The target is a rhodanese domain-containing protein from Alteromonadaceae.

Target sequence: MLICLLLLPVTAAAHNGFTDIAVNELHQNGFNGLIIDVRSATEYAEGHVPGAINIPFDKLDAHLATLGSISQPMLVYCRSGRRAGIALQSLAQLGYTSLSHLDGDMLQWQASQLPVTSSHE

Starting binder sequence: QKSDEELIEELIYIYAYSDTDDELVEKLKKFFENNSGISPEEMIKIIKDYFKNAGGYLKILGEMLLEALKEYIKKINQ

A model of the two together, with the target as the first chain:
Amino acid sequence: MLICLLLLPVTAAAHNGFTDIAVNELHQNGFNGLIIDVRSATEYAEGHVPGAINIPFDKLDAHLATLGSISQPMLVYCRSGRRAGIALQSLAQLGYTSLSHLDGDMLQWQASQLPVTSSHE
Amino acid sequence: QKSDEELIEELIYIYAYSDTDDELVEKLKKFFENNSGISPEEMIKIIKDYFKNAGGYLKILGEMLLEALKEYIKKINQ
């Protein structure tokens, strides 16, 4: 444990204090936790990462009770990263310990032509 | 004349919906051109006062808006 803290590789070091997960890694391996889309409800309904739930970044405080324990693994994304950054920092300040960011957000997911789920289905 | 709340709502939208740092800078330039009575430095004071007692996500949002404006000021002075 101490060795991992002292020897964190640059690629494993969290940018802005959070672990990044690549879109292809998520698609191939899944995520054992909540996948949270912090975009608007309209953006989510039009198409989102399969299995994601929608909690808009400006409504996060109203939905904290639904997130489970402080150790709940969460993978957060938005369109391009800014809204996800707000959500991740807010959750970190509340003490959540297992926070990850989907690297490249919905823009990279779409650019990689990965499947999306529509809430109209 | 726009109120402080209206100006802050516009900045939140600009910040949240810009995809790149270059897009953010361009939108901030347009914002200050359209609101020429307020300098970026004056806007920082308005944001600090507006969010001074904020907690939770609102505190984080205020801090990120302030950081974005400080970076903007650096870029326009280069």
């Amino acid at each position: 444990m101490l060795i991992c803290l002292l020897l964190l590789p640059v690629t494993a070091a969290a940018h802005n204090g959070f672990t990044d997960i690549a879109v292809n890694e998520l698609h191939q391996n899944g995520f054992n936790g909540l996948i949270i889309d912090v975009r608007s409800a309209t953006e989510y309904a039009e198409g989102h990462v399969p299995g994601a739930i929608n909690i808009p970044f400006d409504k996060l405080d109203a939905h904290l009770a639904t997130l489970g324990s402080i150790s709940q693994p969460m993978l957060v994304y938005c369109r391009s990263g800014r809204r996800a950054g707000i959500a991740l920092q807010s959750l970190a300040q509340l003490g959540y310990t297992s926070l990850s960011h989907l690297d490249g957000d919905m823009l990279q997911w779409q650019a990689s032509q990965l499947p999306v789920t529509s809430s109209h289905e | 004349q726009k109120s402080d709340e209206e100006l802050i709502e516009e900045l939140i939208y600009i910040y949240a919906y810009s995809d790149t740092d270059d897009e953010l800078v361009e939108k901030l330039k347009k914002f200050f051109e359209n609101n020429s009575g307020i300098s970026p430095e004056e806007m920082i004071k308005i944001i600090k006062d507006y969010f001074k007692n904020a907690g939770g996500y609102l505190k984080i949002l205020g801090e990120m808006l302030l950081e974005a404006l400080k970076e903007y000021i650096k870029k326009i002075n280069q």

All structures and binding changes described here are computational predictions, not experimental observations.

## Mutant 1: position 64

Met64 to Phe changes a residue in the binder's fourth helix that rests against target Ile86 and Gln89. Predicted affinity is higher than for the starting binder, and this becomes the working design. Phe64 keeps both contacts and adds target Gly85, although binder Asp19 loses a hydrogen bond to target Ser80. The flat ring probably covers helix surface that glycine leaves exposed.

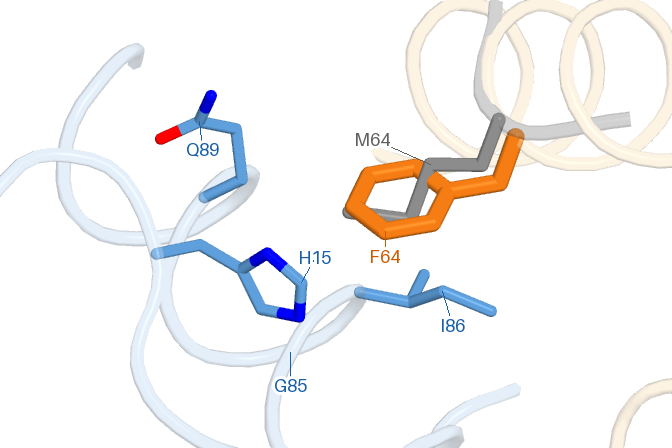
Met64 to Phe, with the old side chain gray, the new one orange, and target residues including Gly85, Ile86 and Gln89 blue. Dashes in these pictures mark polar contacts in a single prediction; the text counts only contacts that most of the models share.

## Mutant 2: position 19

Asp19 to Glu lengthens a binder loop residue that forms a salt bridge with target Arg79 and touches Ser80 and Leu107. The mutant is expected to be a much weaker binder and is dropped. Glu19 retains the bridge but loses the other two partners, suggesting that length matters as well as charge.

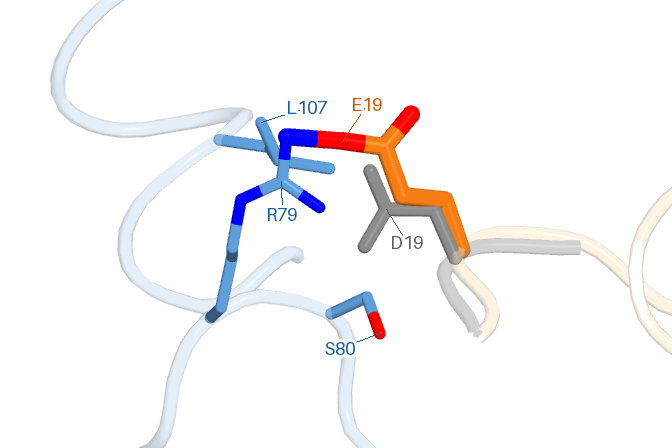
Asp19 to Glu beside target Arg79, Ser80 and Leu107.

## Mutant 3: positions 17, 24 and 61

This mutant combines Tyr17 to Trp, Leu24 to Arg and Leu61 to Ile. Tyr17 hydrogen-bonds to target Arg83, Leu24 lies against target Arg82, and Leu61 grazes target Phe57 and Ile86. Predicted affinity is far lower, so none is kept. The binder can no longer be placed reliably on the target. Repulsion between the new arginine and target Arg82 is plausible, but no single substitution can be blamed.

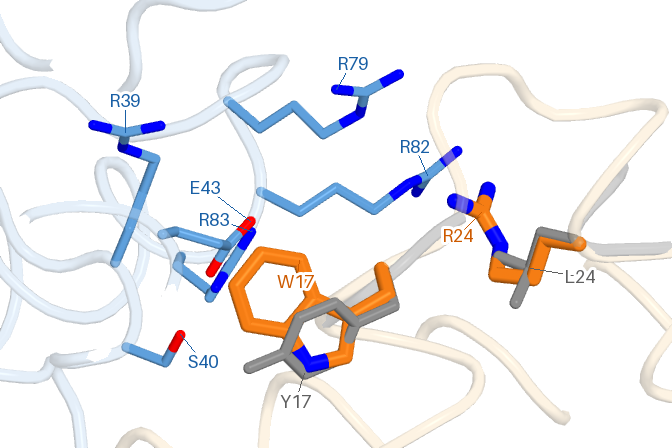
Tyr17 to Trp and Leu24 to Arg, overlaid on the working design's pose near target Glu43, Arg82 and Arg83.

## Mutant 4: position 17

Tyr17 to Trp, now alone, replaces the first-helix residue that lies along target Arg83 and hydrogen-bonds to it. A weaker binder is expected, and Tyr17 stays. Trp17 touches target Glu43 instead, and the backbone hydrogen bond between binder Ala16 and target Arg83 disappears. The larger ring apparently cannot reproduce tyrosine's fit against the arginine.

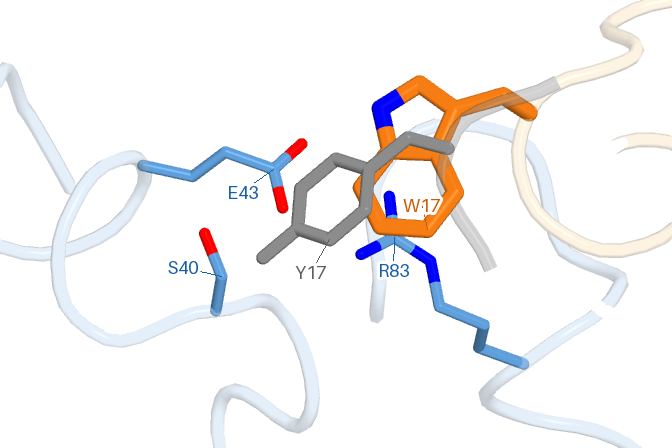
Tyr17 to Trp with target Ser40, Glu43 and Arg83.

## Mutant 5: positions 54, 57 and 60

The substitutions are Ala54 to Met, Tyr57 to Trp and Ile60 to Val. Loop residue Ala54 has no lasting target contact. In the fourth helix, Tyr57 meets target Asp58, and Ile60 meets target Ile86, Gln89 and Ser90. Predicted affinity is higher, and all three enter the working design. The new residues have the same partners as the old, so the contacts neither explain the gain nor single out its source.

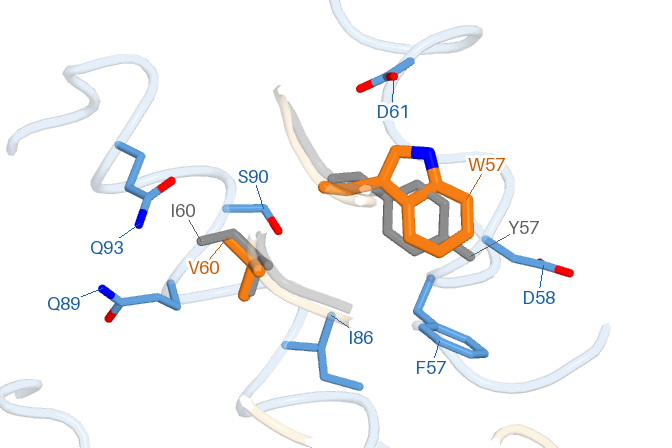
Tyr57 to Trp and Ile60 to Val near target Asp58, Ile86, Gln89 and Ser90.

## Mutant 6: position 19

Asp19 to Val replaces the acid that pairs with target Arg79 and touches Leu107. With much lower predicted affinity, the mutant is set aside. Val19 contacts target Ser80 and Leu107 but cannot form the salt bridge, which is probably the main cost. Binder Ala16 and Leu24 also lose contacts, while Tyr17 gains a hydrogen bond to target Glu43.

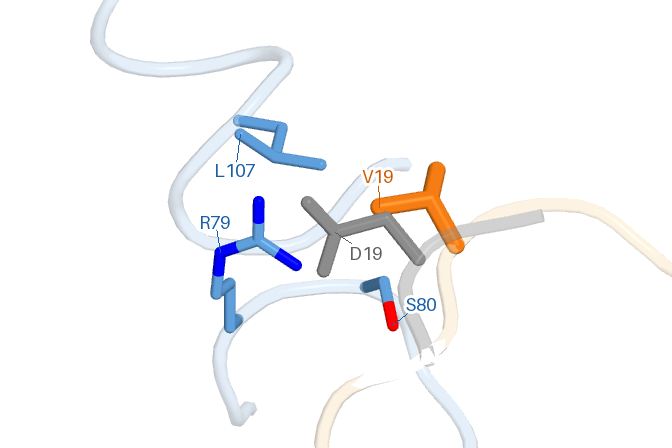
Asp19 to Val among target Arg79, Ser80 and Leu107.

## Mutant 7: position 60

Val60 to Met alters the side chain seated against target Ile86, Gln89 and Ser90. This is expected to be a far weaker binder, so Val60 remains. Met60 keeps the latter two and reaches target Gln93 but leaves Ile86. A long, flexible chain seems to suit this spot less well than a branched one.

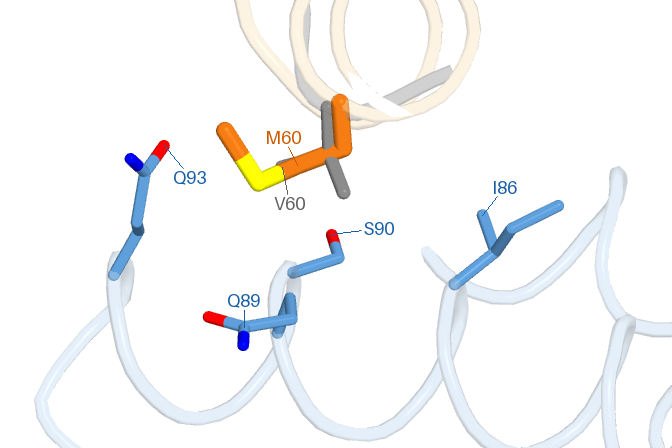
Val60 to Met with target Ile86, Gln89, Ser90 and Gln93.

## Mutant 8: position 19

Asp19 to Glu is repeated in the current working design, where the aspartate bridges to target Arg79 and touches Leu107. Predicted affinity is again much lower, and Asp19 is retained. Glu19 holds the bridge but loses target Leu107, so the extra methylene probably spoils the loop's close fit.

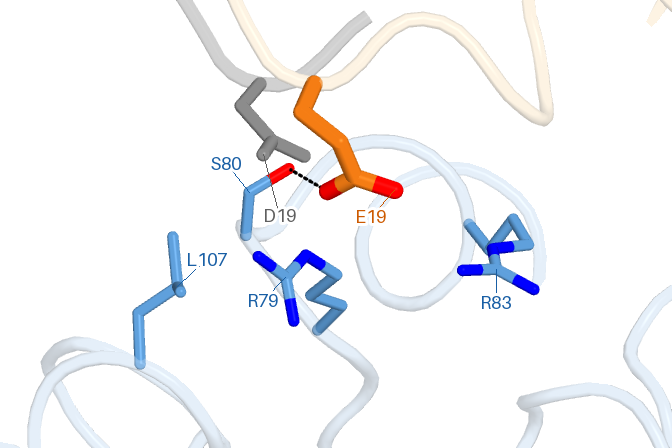
Asp19 to Glu near target Arg79, Ser80, Arg83 and Leu107.

## Mutant 9: position 17

Tyr17 to Phe removes the hydroxyl from the residue hydrogen-bonded to target Arg83. The mutant is expected to be a weaker binder and is not kept. Phe17 touches target Arg83 and Glu43, but the hydrogen bond is gone, as is the backbone bond from binder Ala16. Together with the tryptophan result, this suggests that the hydroxyl helps hold the arginine.

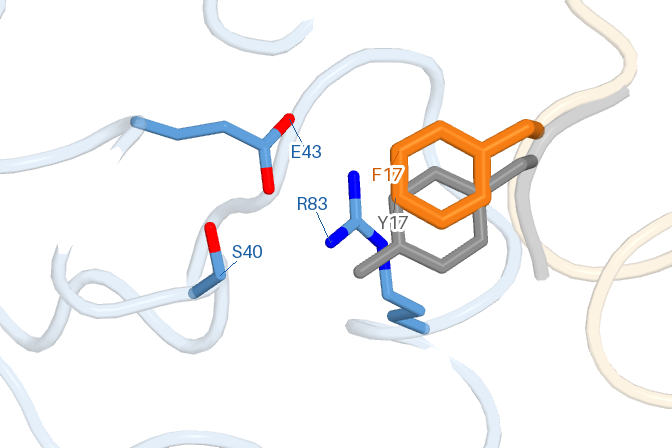
Tyr17 to Phe beside target Ser40, Glu43 and Arg83.

## Mutant 10: positions 12, 21 and 56

Ile12 to Met, Asp21 to Lys and Gly56 to Ser come together. Asp21 forms a salt bridge with target Arg82, while Ile12 and Gly56 only brush target Phe57 and Gln93, respectively. Predicted affinity is far lower, leaving the working design unchanged.

The binder shifts on the target. Met12 settles against target Phe57, and Ser56 hydrogen-bonds to target Asp61 and touches Leu94. However, Lys21 scarcely reaches target Arg82, which also loses its backbone hydrogen bond with binder Thr20. The charge reversal is a likely contributor, though it is not tested alone.

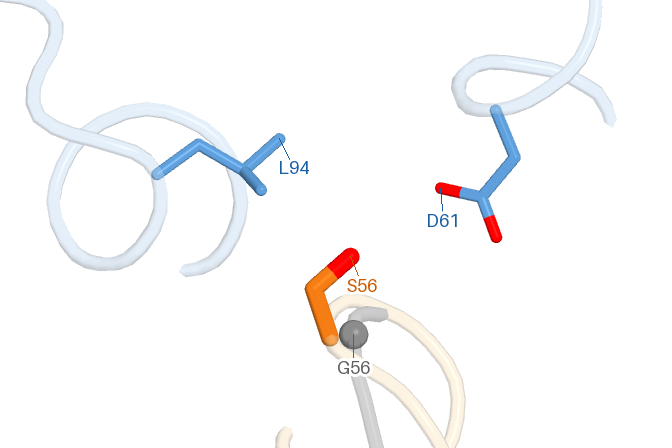
Gly56 to Ser with target Asp61 and Leu94.

## Mutant 11: position 19

Asp19 to Phe puts an aromatic ring where the acid meets target Arg79 and Leu107. A much weaker binder is expected, and the substitution is discarded. The modelled complex is too uncertain to show contacts. Added bulk and lost charge may both contribute, in line with the glutamate and valine results.

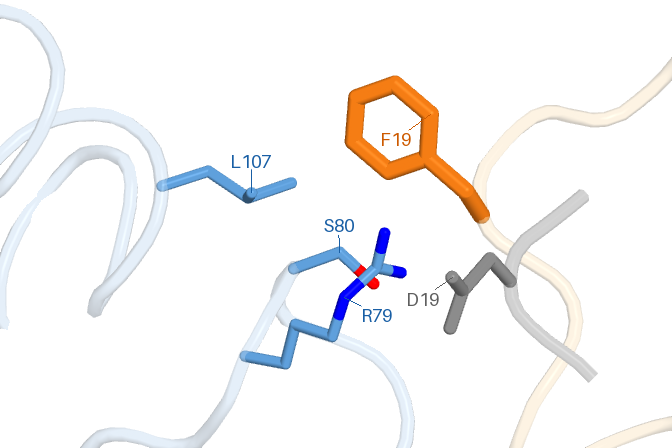
Asp19 to Phe with target Arg79, Ser80 and Leu107.

## Mutant 12: position 21

Asp21 to Trp replaces the binder's second-helix acid that pairs with target Arg82. Predicted affinity is lower, so Asp21 stays. Trp21 makes only glancing contact with the arginine, and binder Leu24 loses its hold on it too. A large neutral ring appears to be no substitute for the salt bridge.

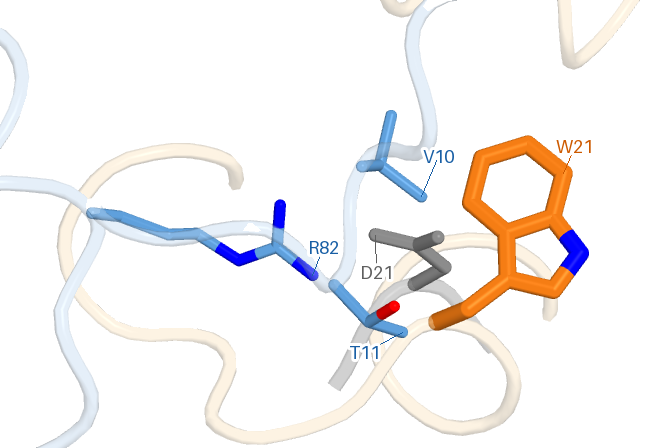
Asp21 to Trp with target Val10, Thr11 and Arg82.

## Mutant 13: position 12

Ile12 to Tyr changes a first-helix residue that just reaches target Phe57. The result is expected to be a weaker binder and is left behind. Both Tyr12 and binder Trp57 now lie against target Phe57, while binder Ala16 loses its backbone bond to target Arg83. The ring may crowd its neighbours, but the contacts give no clear explanation.

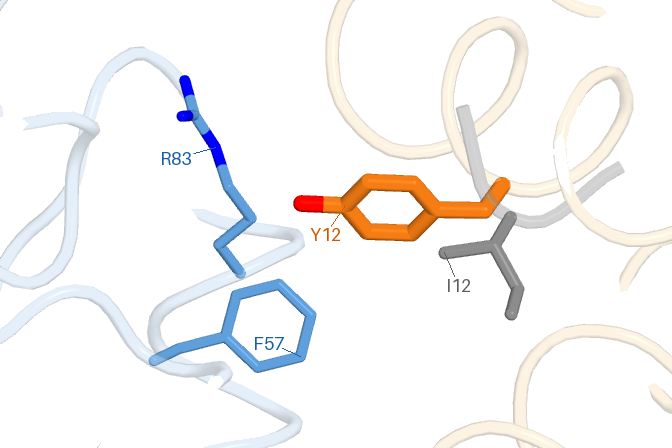
Ile12 to Tyr near target Phe57 and Arg83.

## Mutant 14: position 20

Thr20 to Asp alters a binder loop residue that makes a backbone hydrogen bond with target Arg82. Predicted affinity is lower, and the working design keeps Thr20. Asp20 makes the same bond, so the contacts do not account for the drop. A further acid between binder Asp19 and Asp21 might strain the loop through repulsion.

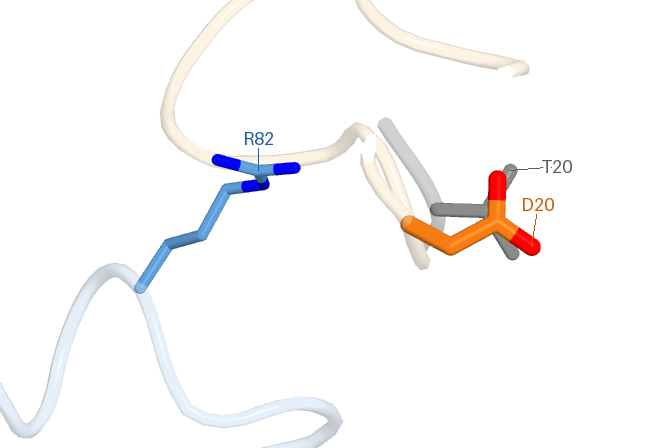
Thr20 to Asp beside target Arg82.

## Mutant 15: position 60

Val60 to Thr swaps a methyl for a hydroxyl in the side chain touching target Ile86, Gln89 and Ser90. This mutant is expected to be a much weaker binder and is not adopted. Thr60 still contacts target Ile86 and Gln89, and it hydrogen-bonds to Ser90 and Gln93. Those bonds probably fail to repay the cost of taking a hydroxyl out of water.

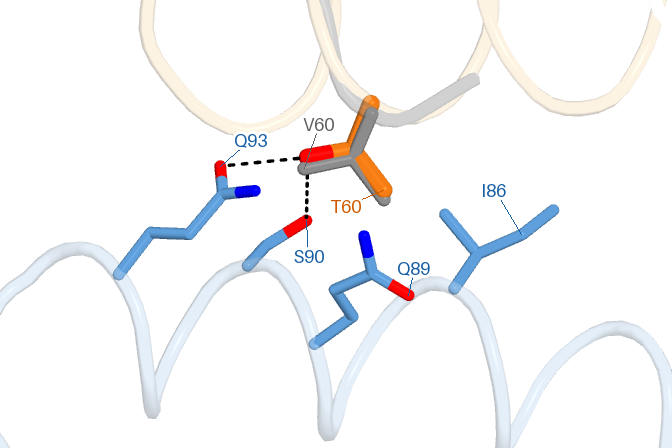
Val60 to Thr among target Ile86, Gln89, Ser90 and Gln93.

## Mutant 16: position 61

Leu61 to Ala shortens a fourth-helix residue that only skims target Ile86. Predicted affinity is much higher, and Ala61 joins the working design. Despite its size, alanine makes fuller contact with target Ile86. Binder Tyr13 also comes against target Phe57 and Asp58, hydrogen-bonding to the latter. Removing bulk probably lets the helices settle closer to the target. The backbone bond between binder Ala16 and target Arg83 is lost here too, so it appears dispensable.

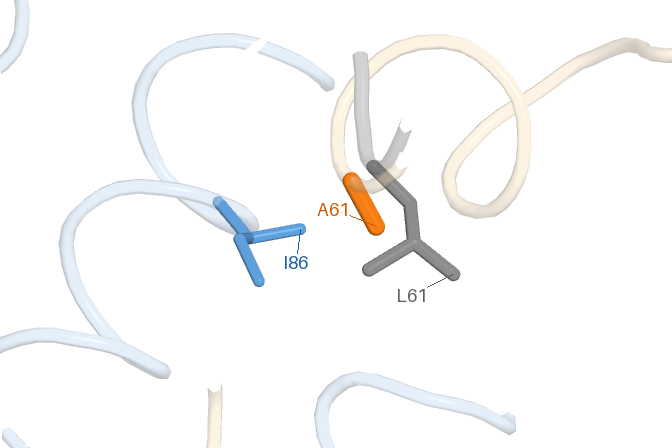
Leu61 to Ala beside target Ile86.

## Mutant 17: position 15

Tyr15 to Ala shortens a first-helix residue lying against target Arg82 and Ile86. A far weaker binder is expected, so Tyr15 is kept. Ala15 hardly reaches the arginine and misses the isoleucine entirely. The ring probably supplies important buried surface between the two.

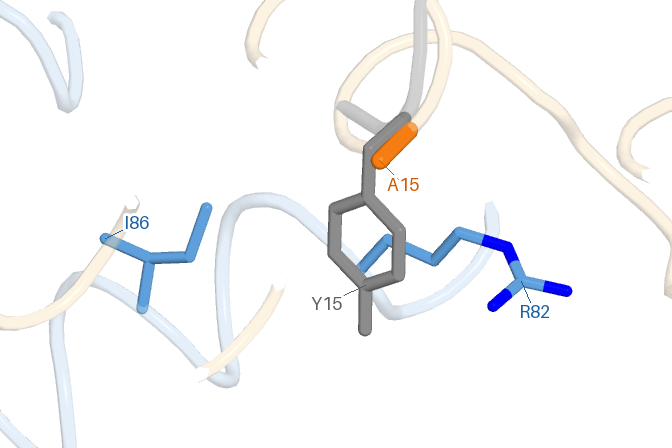
Tyr15 to Ala with target Arg82 and Ile86.

## The final design

The best design overall is mutant 16, which is expected to be a much stronger binder than the starting sequence. It carries Ala54 to Met, Tyr57 to Trp, Ile60 to Val, Leu61 to Ala and Met64 to Phe.

Final binder sequence: QKSDEELIEELIYIYAYSDTDDELVEKLKKFFENNSGISPEEMIKIIKDYFKNMGGWLKVAGEFLLEALKEYIKKINQ

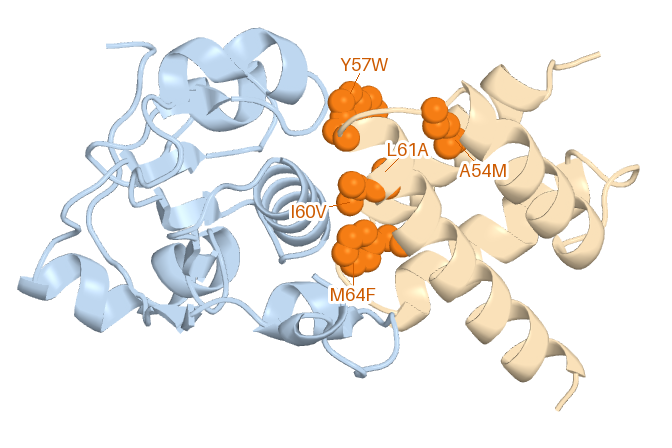
The final complex, with the target pale blue, the binder pale orange and side chains that differ from the start as orange spheres.

## What this target wants

The predictions favor closely fitted partners for the target's arginines: binder Asp19 for Arg79, binder Asp21 and Leu24 for Arg82, and binder Tyr17 for Arg83. Binder Tyr15 spans from target Arg82 to Ile86 and appears to need its ring.

Around target Ile86, they favor nonpolar binder residues of particular sizes: a branched one at 60, a small one at 61 and an aromatic one at 64. Binder Tyr13 and Trp57 cover target Phe57 and Asp58, though neither is tested alone.

The predictions argue against lengthening or neutralizing binder Asp19, removing the acid at 21 or the hydroxyl at 17, and placing a long or polar residue at 60. Aspartate at 20 and tyrosine at 12 are also disfavored. Extra contacts alone are a poor guide, since several mutants gain them and still have lower predicted affinity.